Designing a nanobody against a radical SAM core domain

Our target is the radical SAM core domain of tRNA-2-methylthio-N(6)-dimethylallyladenosine synthase from Deinococcus radiodurans.

Target sequence: PSGKLQAHLTIMRGCDHHCTYCIVPTTRGPQVSRHPDDILRELDMQLAAGVREVTLLGQNVNAYGVDQGAKLKGYPSFADLLRMVGASGIERVKFTTSHPMNFTEDVAAAIGETPAICEFVHLPVQSGSDRVLRRMAREYNREKYLTHIAQIKKHIPDVVLATDIIVGFPGETEEDFQDTLSLYDEVGYDSAYMFIYSPRPGTPSYKHFQDLPRELKTERLQRLIARQKDWSAR

Starting nanobody, numbered sequentially along the chain: ELQLVESGGGLVQAGGSLTVSCAASGFILRIYFMHWSRQAPGKERELVATIKNGGSITYADTVKGRFTISRDNAKNTLYLQMNSLKPEDTAMYYCARSYSPDSDVDYWGQGTQVTVSG

Here is the predicted structure of the unmutated complex.
């Protein structure tokens, strides 16, 4: 097989979310959705070149077509873009980097009804604690996140779920960490990318919050890894 | 600049056949969902057939087995072959473009009249 069987397809750049630990708005700017005609023309060229699998790229692909809170006239929703890409003759469509606020039920429906779309959903939760999520400025709470999970499972019964978790965000208590563990158990993720919080100059969390001891953060990370191993063994 | 021009309509007797066509300019027809819709006098516009950007096809139940949608990518033209025509098929036939079968039509042609007598 040639290296031309797989390709990337950029659909947007930048991000409109302002999480307190994230540098993306500073380095990449606000969200700009790529015009659908440009996306379709590039996909067509990739197919003609023999590409069988495409990965859709963007910092928050679920927000496609809604830049700075404004629905772009004449642009398809991300769900409709998925349906169009999946109908093109491509054998496999993948995407990652999703913000839970933008993962609508229609996106879940599009994934479930479109055979070419990989039934893998990466939905970063970051923390199971409403208090920590507010400190992160993650515009959702536990209840809203779990509602999205239920919608995903409804439309995609065999979904493989993955997430990101930040352990040891400044101000995280043991009670907050227990909320993350319980959320992990409740959702039943197939995998998680687990990160110890590291202060990053240029972010609000670096500027305004005091870091936790490294040993505490490491201990919590190891507890999460153990939980993932227990879940995967089931 | 973007243009969809239907042609080939006319009067035909019941049981007859007719092909209508839709010439597209300003875009590459095969990379979009393309549709034929029709509107009979006093009725709402009705989706008749769709050809998806990857070539898969769907038909309304009322025309299955009688109508065939196709395209000629070299001519950038969409076709609807209509066989075993019935008076109920009398309508203005429109070519349309969309980004998906469930999304709003992005652009409509002006239509071509098909009249089935008898």
């Amino acid at each position: 097989p040639s290296g031309k069987l797989q390709a990337h397809l950029t659909i947007m750049r930048g991000c409109d979310h302002h999480c307190t630990y994230c540098i993306v708005p500073t380095t990449r700017g606000p969200q700009v959705s790529r015009h659908p005609d440009d996306i379709l023309r590039e996909l067509d060229m990739q197919l003609a070149a023999g590409v069988r699998e495409v990965t859709l790229l963007g910092q928050n692909v679920n927000a496609y077509g809604v830049d700075q809170g404004a629905k772009l006239k004449g642009y398809p929703s991300f769900a409709d873009l998925l349906r169009m890409v999946g109908a093109s003759g491509i054998e496999r469509v993948k995407f990652t980097t999703s913000h839970p606020m933008n993962f609508t039920e229609d996106v879940a429906a599009a994934i479930g009804e479109t055979p070419a779309i990989c039934e893998f959903v990466h939905l970063p939760v970051q923390s199971g604690s409403d208090r920590v999520l507010r400190r992160m400025a993650r515009e959702y709470n536990r209840e809203k996140y779990l509602t999205h999970i239920a919608q995903i499972k409804k439309h995609i019964p065999d979904v493989v779920l993955a997430t990101d978790i930040i352990v040891g965000f400044p101000g995280e208590t043991e009670e907050d960490f227990q909320d993350t563990l319980s959320l992990y158990d409740e959702v039943g993720y197939d995998s998680a990318y687990m990160f110890i919080y590291s202060p990053r100059p240029g972010t609000p969390s670096y500027k305004h919050f005091q870091d936790l001891p490294r040993e505490l953060k490491t201990e919590r990370l190891q507890r999460l890894i153990a939980r993932q191993k227990d879940w995967s063994a089931r | 600049e973007l243009q969809l021009v239907e042609s080939g309509g006319g009067l035909v007797q019941a049981g007859g056949s007719l092909t209508v066509s839709c010439a597209a300019s300003g875009f590459i027809l095969r990379i979009y969902f393309m549709h034929w819709s029709r509107q009979a006098p006093g009725k709402e516009r009705e989706l008749v057939a769709t050809i998806k950007n990857g070539g898969s096809i769907t038909y309304a139940d009322t025309v299955k087995g009688r109508f065939t949608i196709s395209r000629d990518n070299a001519k950038n033209t969409l076709y609807l072959q209509m066989n075993s025509l019935k008076p109920e098929d009398t309508a203005m036939y429109y070519c349309a473009r969309s980004y998906s079968p469930d999304s709003d039509v992005d652009y409509w042609g002006q239509g071509t009249q098909v009249t089935v007598s008898g």

Every structure and every verdict on binding here is computed, not measured.

1. According to the prediction, p.Ser56Thr + p.Pro101Ser makes the binder far worse at holding the target. Neither Ser56 in CDR2 nor Pro101 in CDR3 has a consistent target partner, so contacts do not explain why the variant cannot be placed reliably. The starting design remains our incumbent, the best so far.

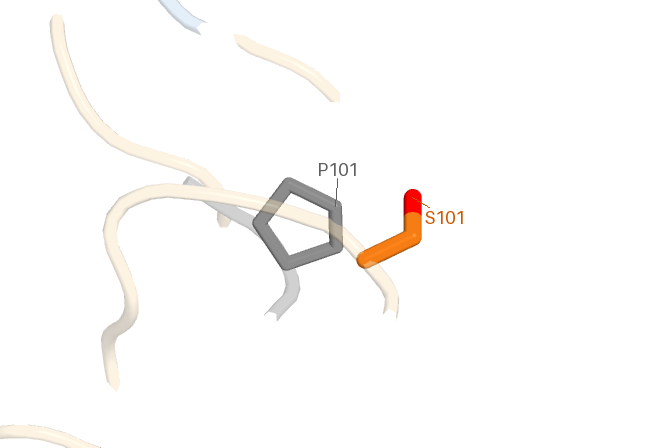
Close-up of p.Pro101Ser, with the old side chain gray and the new one orange; target residues, blue elsewhere, are too distant to draw. Only one of the repeated predictions is pictured each time, with dashes for its possible hydrogen bonds; only those that persist from model to model count as bonds in the text.

2. For this binder, p.Lys52Glu + p.Gly54Asp + p.Thr58Ser + p.Asp102Pro greatly hinders predicted binding. The incumbent meets target Ala87 through Lys52 packing and a backbone-to-backbone hydrogen bond from Gly54. Aspartate may suit that close approach poorly, but with four changes and no dependable pose, we cannot assign blame.

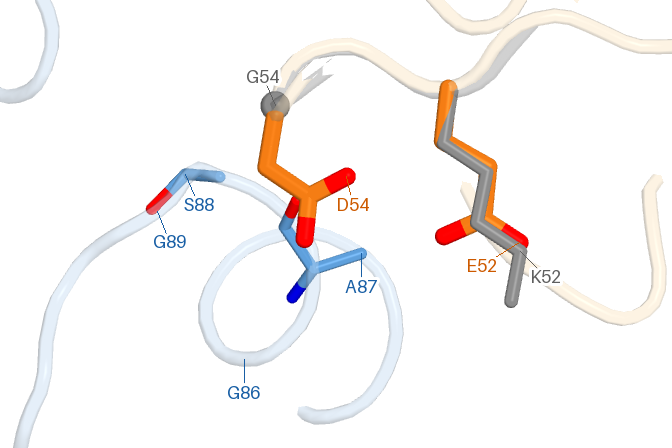
Changes p.Gly54Asp + p.Lys52Glu, overlaid on the incumbent's pose near target Ala87 and Ser88.

3. Next, p.Gly26Trp + p.Ile28Pro + p.Lys52Glu versus the incumbent: predicted to be much weaker. Of the residues replaced, only Lys52 consistently touches the target, at Ala87. The variant's placement is uncertain, leaving the cause open.

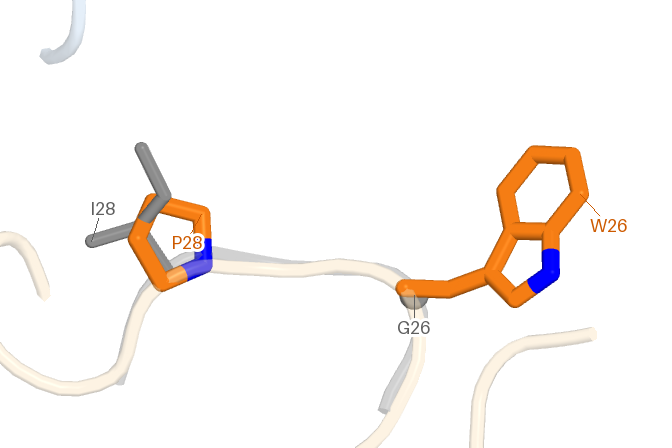
Changes p.Gly26Trp + p.Ile28Pro, overlaid on the incumbent's pose, with no target residue near enough to draw.

4. Here we model p.Ile31Glu + p.Ser56Thr, and it appears to enhance binding. Binder Ile31 lay against target Leu40, Arg41 and Asp44; Glu31 meets Leu40 and Ser88, despite the like charge of nearby Asp44. Binder Thr56 has no lasting contact. The pose shifts: binder Arg30 trades its salt bridge with target Asp44 for hydrogen bonds to the Ala87 and Ser88 backbone, binder Ile28 reaches Asp44, and binder Phe33 leaves target Met84 and Ala87. This reseating may explain the gain, and both changes carry forward.

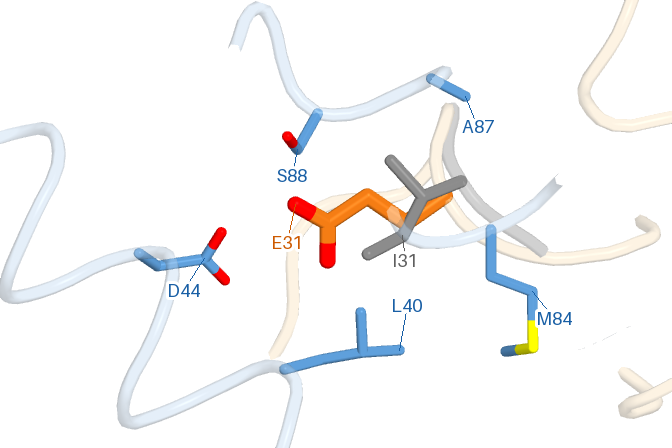
Change p.Ile31Glu near target Leu40, Asp44 and Ser88, with the old binder overlaid on the new pose.

5. Introduced into the binder, p.Glu31Asp + p.Arg97His gives a severely compromised predicted affinity. Binder Arg97 formed a salt bridge with target Asp37, which a shorter, mostly neutral histidine would probably lose. Aspartate also offers less side chain to rest against target Leu40. No trustworthy pose emerges to check either idea.

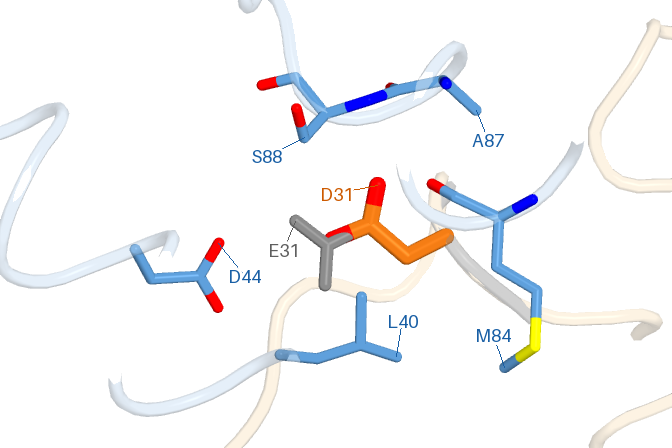
Change p.Glu31Asp, overlaid on the incumbent's pose near target Leu40, Asp44 and Ser88.

6. Once p.Arg30Ile + p.Glu31Arg + p.Asn53Phe + p.Ser103Lys is introduced, the nanobody is predicted to become a far weaker binder. Isoleucine cannot reproduce arginine's side-chain hydrogen bonding, and phenylalanine adds bulk where binder Asn53 met target Arg83 and Ala87. Either could matter, though the new arrangement is unresolved.

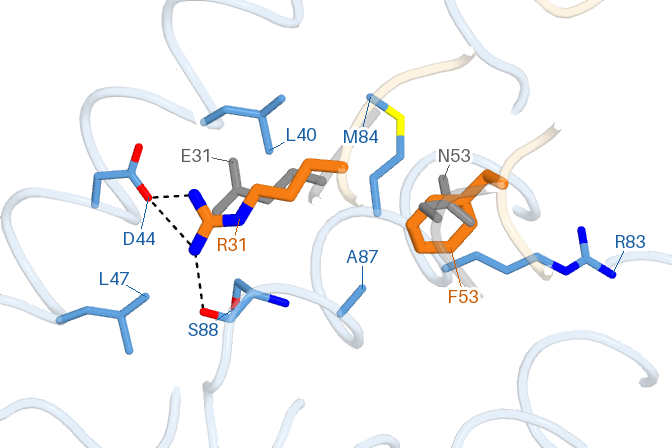
Changes p.Glu31Arg + p.Asn53Phe, with target Leu40, Asp44, Arg83 and Ala87.

7. The prediction says p.Gly26Trp + p.Ile28Pro + p.Glu31Ala makes the binder worse at holding the target. New contacts do appear: Trp26 with target Arg41, Pro28 with target Leu40 instead of Asp44, and Ala31 with target Met84. However, binder Asn53 leaves target Arg83, and binder Tyr99 loses its hydrogen bond to target Asp37. This mixed exchange does not clearly explain the decline.

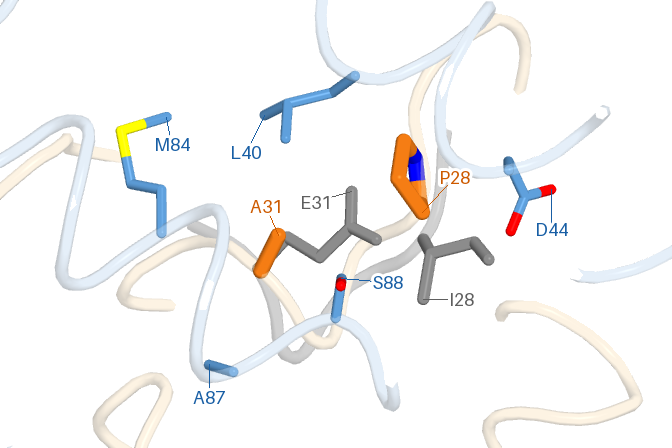
Changes p.Glu31Ala + p.Ile28Pro, with target Leu40, Asp44 and Met84.

8. For this binder, p.Ile28Tyr + p.Arg30Gln + p.Tyr99Gln + p.Ser100His sharply hinders modeled binding. Binder Tyr99 covered target Pro36, Pro76 and Met84 while hydrogen bonding to Asp37. Such nonpolar side chains suit an aromatic ring, so losing it plausibly contributes, although three other contacting residues change too and no convincing pose remains.

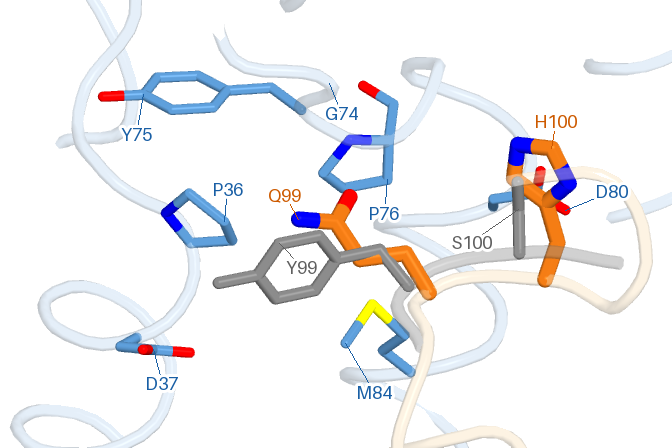
Changes p.Tyr99Gln + p.Ser100His, overlaid on the incumbent's pose near target Pro36, Pro76, Asp80 and Met84.

9. Now p.Gly26Gln + p.Glu31Tyr + p.Arg97His + p.Ser103His versus the incumbent: computed to be far weaker. Again we remove the arginine paired with target Asp37, and a bulky tyrosine may crowd target Leu40 and Ser88. Both explanations are inferences, since the complex is poorly defined.

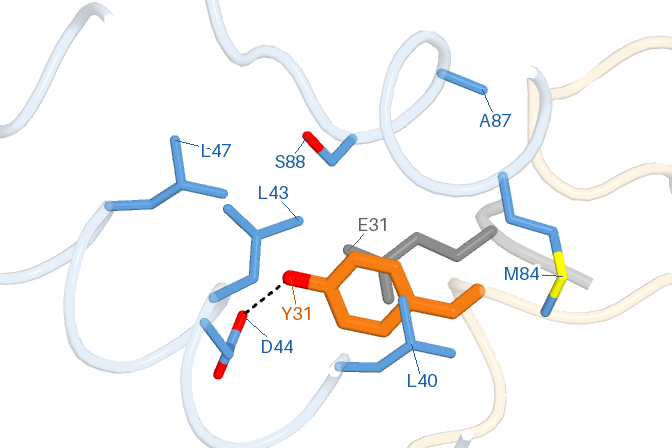
Change p.Glu31Tyr, with target Leu40, Asp44, Met84 and Ser88.

10. What we model this time is p.Gly26Trp + p.Glu31Ala + p.Pro101Ser, and it appears to enhance binding. Ala31 rests against target Met84 and removes a negative charge beside Asp44, a plausible benefit. Trp26 grazes target Arg41, Ser101 has no regular partner, and binder Ile28 and Arg30 gain packing against target Ser88. The Asn53 and Tyr99 contacts the binder lost in step 7 disappear here too, so they seem dispensable. All three changes enter the incumbent.

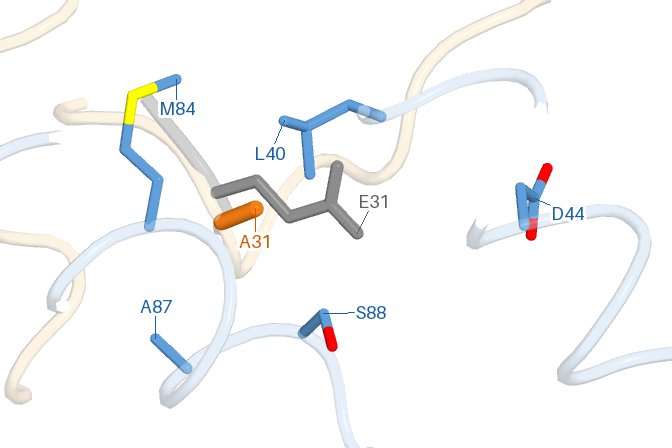
Change p.Glu31Ala, with target Leu40, Asp44 and Met84.

11. Introduced together, p.Trp26Gly + p.Lys52Glu + p.Tyr99Phe + p.Asp102Thr gives a compromised predicted affinity. Phe99 keeps target Pro76 and Met84 but exchanges Pro36 and Gly74 for Tyr75 and Asp80; the other new residues make glancing contacts at most. The pose shifts, and binder Arg30 returns from the backbone of target Ala87 to Asp44. That seating may be less favorable.

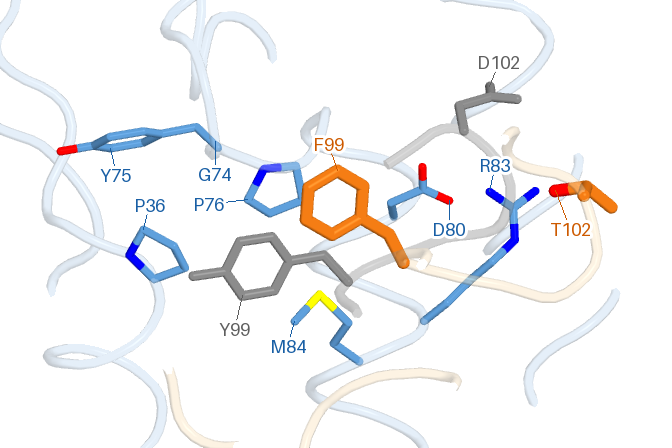
Changes p.Tyr99Phe + p.Asp102Thr, with target Tyr75, Pro76, Asp80, Arg83 and Met84.

12. With p.Ile28Pro + p.Val105Ile in place, the nanobody is expected to become a much weaker binder. Position 28 moves from target Asp44 and Ser88 to Leu40, while position 105 stays off the interface. Binder Arg30 again swaps its bond to target Ala87 for the Asp44 salt bridge, also bonding to Ser88, and binder Ser100 loses packing against target Asp80. These exchanges hardly explain so large a drop.

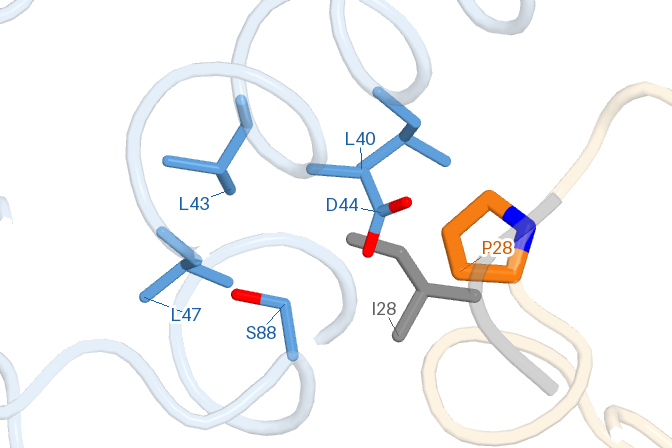
Change p.Ile28Pro, with target Leu40, Asp44 and Ser88.

13. According to the prediction, p.Ile28Pro + p.Asp102Thr + p.Val105Ile makes the binder far worse at holding the target. Pro28 touches target Leu40 and Asp44, neither Thr102 nor Ile105 engages, and binder Arg30 rearranges as in step 12. Adding Thr102 therefore fails to rescue that pair of changes.

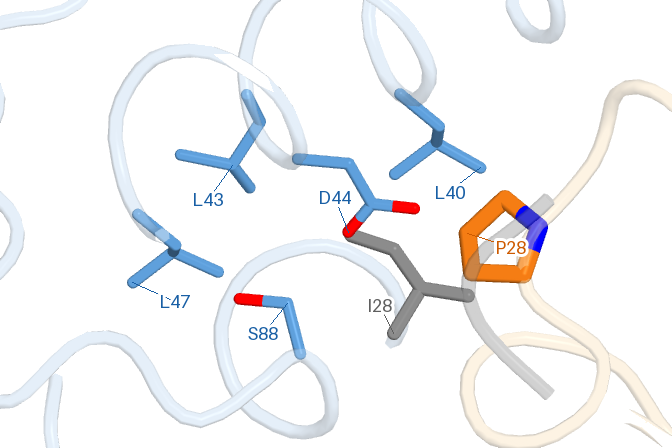
Change p.Ile28Pro, with target Leu40, Leu43, Asp44 and Leu47.

14. For this binder, p.Trp26Gly + p.Ala31Val + p.Tyr99Phe + p.Val105Ile strongly hinders computed binding. Gly26 makes a backbone hydrogen bond to target Arg41, Val31 meets target Leu40 and Ser88 instead of Met84, and Phe99 trades target Pro36 for Tyr75. Binder Arg30 pairs with target Asp44 once more, so gaining a salt bridge is no guarantee. No single culprit is isolated.

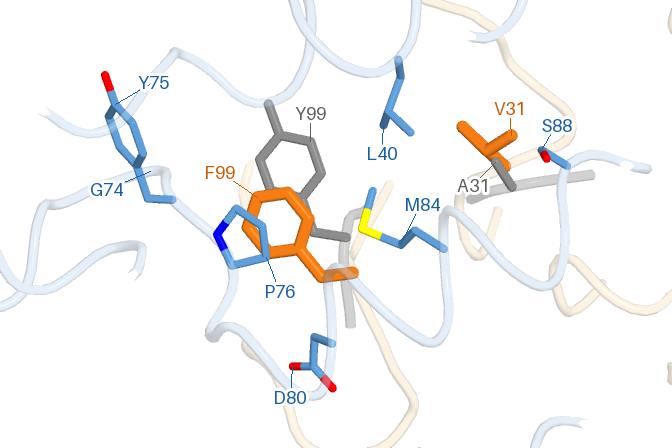
Changes p.Tyr99Phe + p.Ala31Val, with target Leu40, Tyr75, Pro76, Met84 and Ser88.

15. Take p.Ile28Phe + p.Ala31Val + p.Tyr32His + p.Tyr99Asn versus the incumbent: predicted to be much weaker. Binder Tyr32 hydrogen bonded to target Asp37 and lay against Leu40 and Met84, sharing that methionine with binder Tyr99. Smaller, polar replacements probably cover this hydrophobic surface poorly, and the variant finds no clear seat.

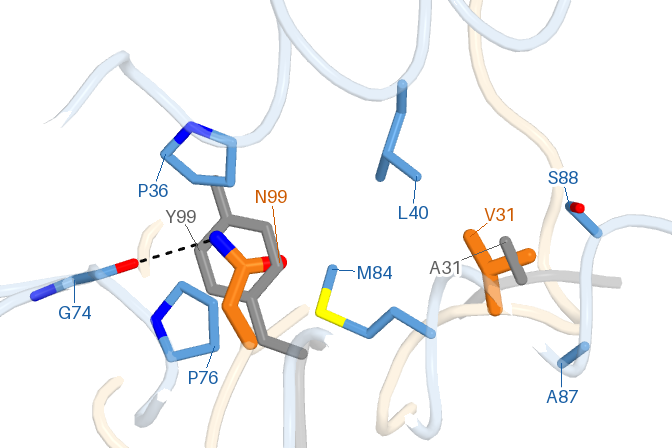
Changes p.Tyr99Asn + p.Ala31Val, with target Pro36, Leu40, Pro76 and Met84.

16. Here we model p.Arg30Met + p.Tyr32His + p.Tyr99Val, and it appears to impair binding severely. Both tyrosines are replaced again, along with the arginine bonded to the backbone of target Ala87. Valine is hydrophobic but may lack a ring's reach; without a reliable pose, that remains conjecture.

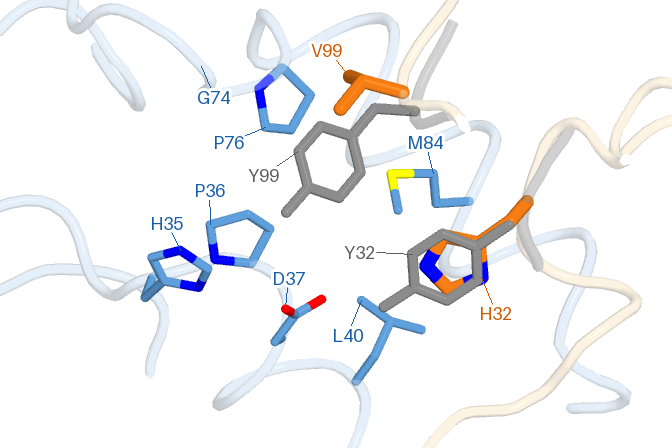
Changes p.Tyr99Val + p.Tyr32His, overlaid on the incumbent's pose near target Pro36, Asp37, Leu40 and Met84.

17. Introduced into the binder, p.Ile28Pro + p.Lys52Glu + p.Gly54Thr + p.Asp102Thr gives an improved predicted affinity. Binder Pro28 and Ala31 settle against target Leu40, Trp26 gains a backbone hydrogen bond to target Arg41, and binder Asp106 no longer sits near the like charge of target Asp37. The other three new residues have no persistent contacts. Step 13 also had Pro28 and Thr102, so the difference lies in keeping Val105, adding Glu52 and Thr54, or both. All four changes are kept.

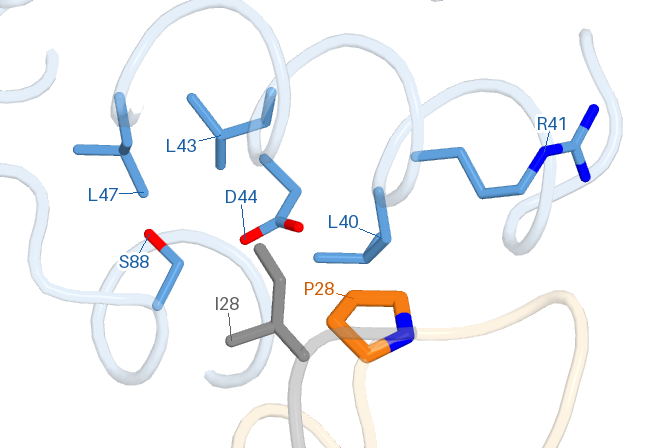
Change p.Ile28Pro, with target Leu40, Arg41, Asp44 and Ser88.

That incumbent is our best design overall, predicted to bind far better than the start: ELQLVESGGGLVQAGGSLTVSCAASWFPLRAYFMHWSRQAPGKERELVATIENTGTITYADTVKGRFTISRDNAKNTLYLQMNSLKPEDTAMYYCARSYSSTSDVDYWGQGTQVTVSG

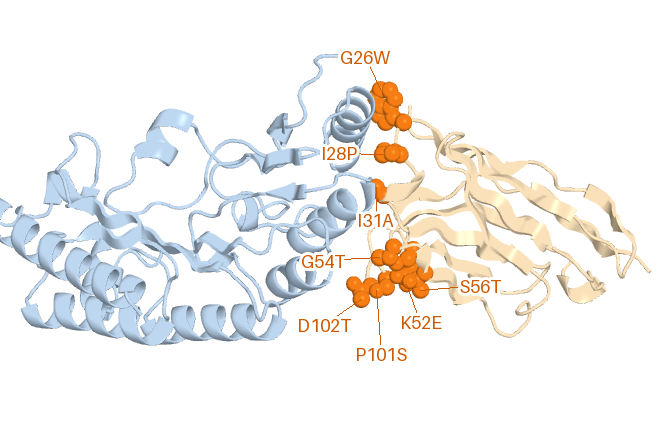
The whole complex, target pale blue and binder pale orange, with side chains that differ from the start as orange spheres.

So what does this target want? The predictions favor tyrosines at binder positions 32 and 99. Both cover target Met84; the first hydrogen bonds to Asp37, while the second spreads over Pro36, Tyr75 and Pro76 and bonds to the Gly74 backbone. They also favor binder Arg97 for its salt bridge to target Asp37, and binder Arg30 directed at the target backbone around Ser88. Every variant replacing one of these four fares worse, though always alongside other changes. The binder's small, polar Asn53 and Ser100 add contacts with target Ala87 and Asp80, respectively.

In CDR1, the favored combination puts tryptophan at 26 against target Arg41, and compact, nonpolar residues at 28 and 31 against target Leu40, although Pro28 succeeds in only one combination. The predictions argue against giving up either tyrosine, shortening Arg97 to histidine, or adopting poses that return binder Arg30 to target Asp44. More tentatively, they disfavor p.Val105Ile, which appears only in losing designs despite having no regular contact with the target.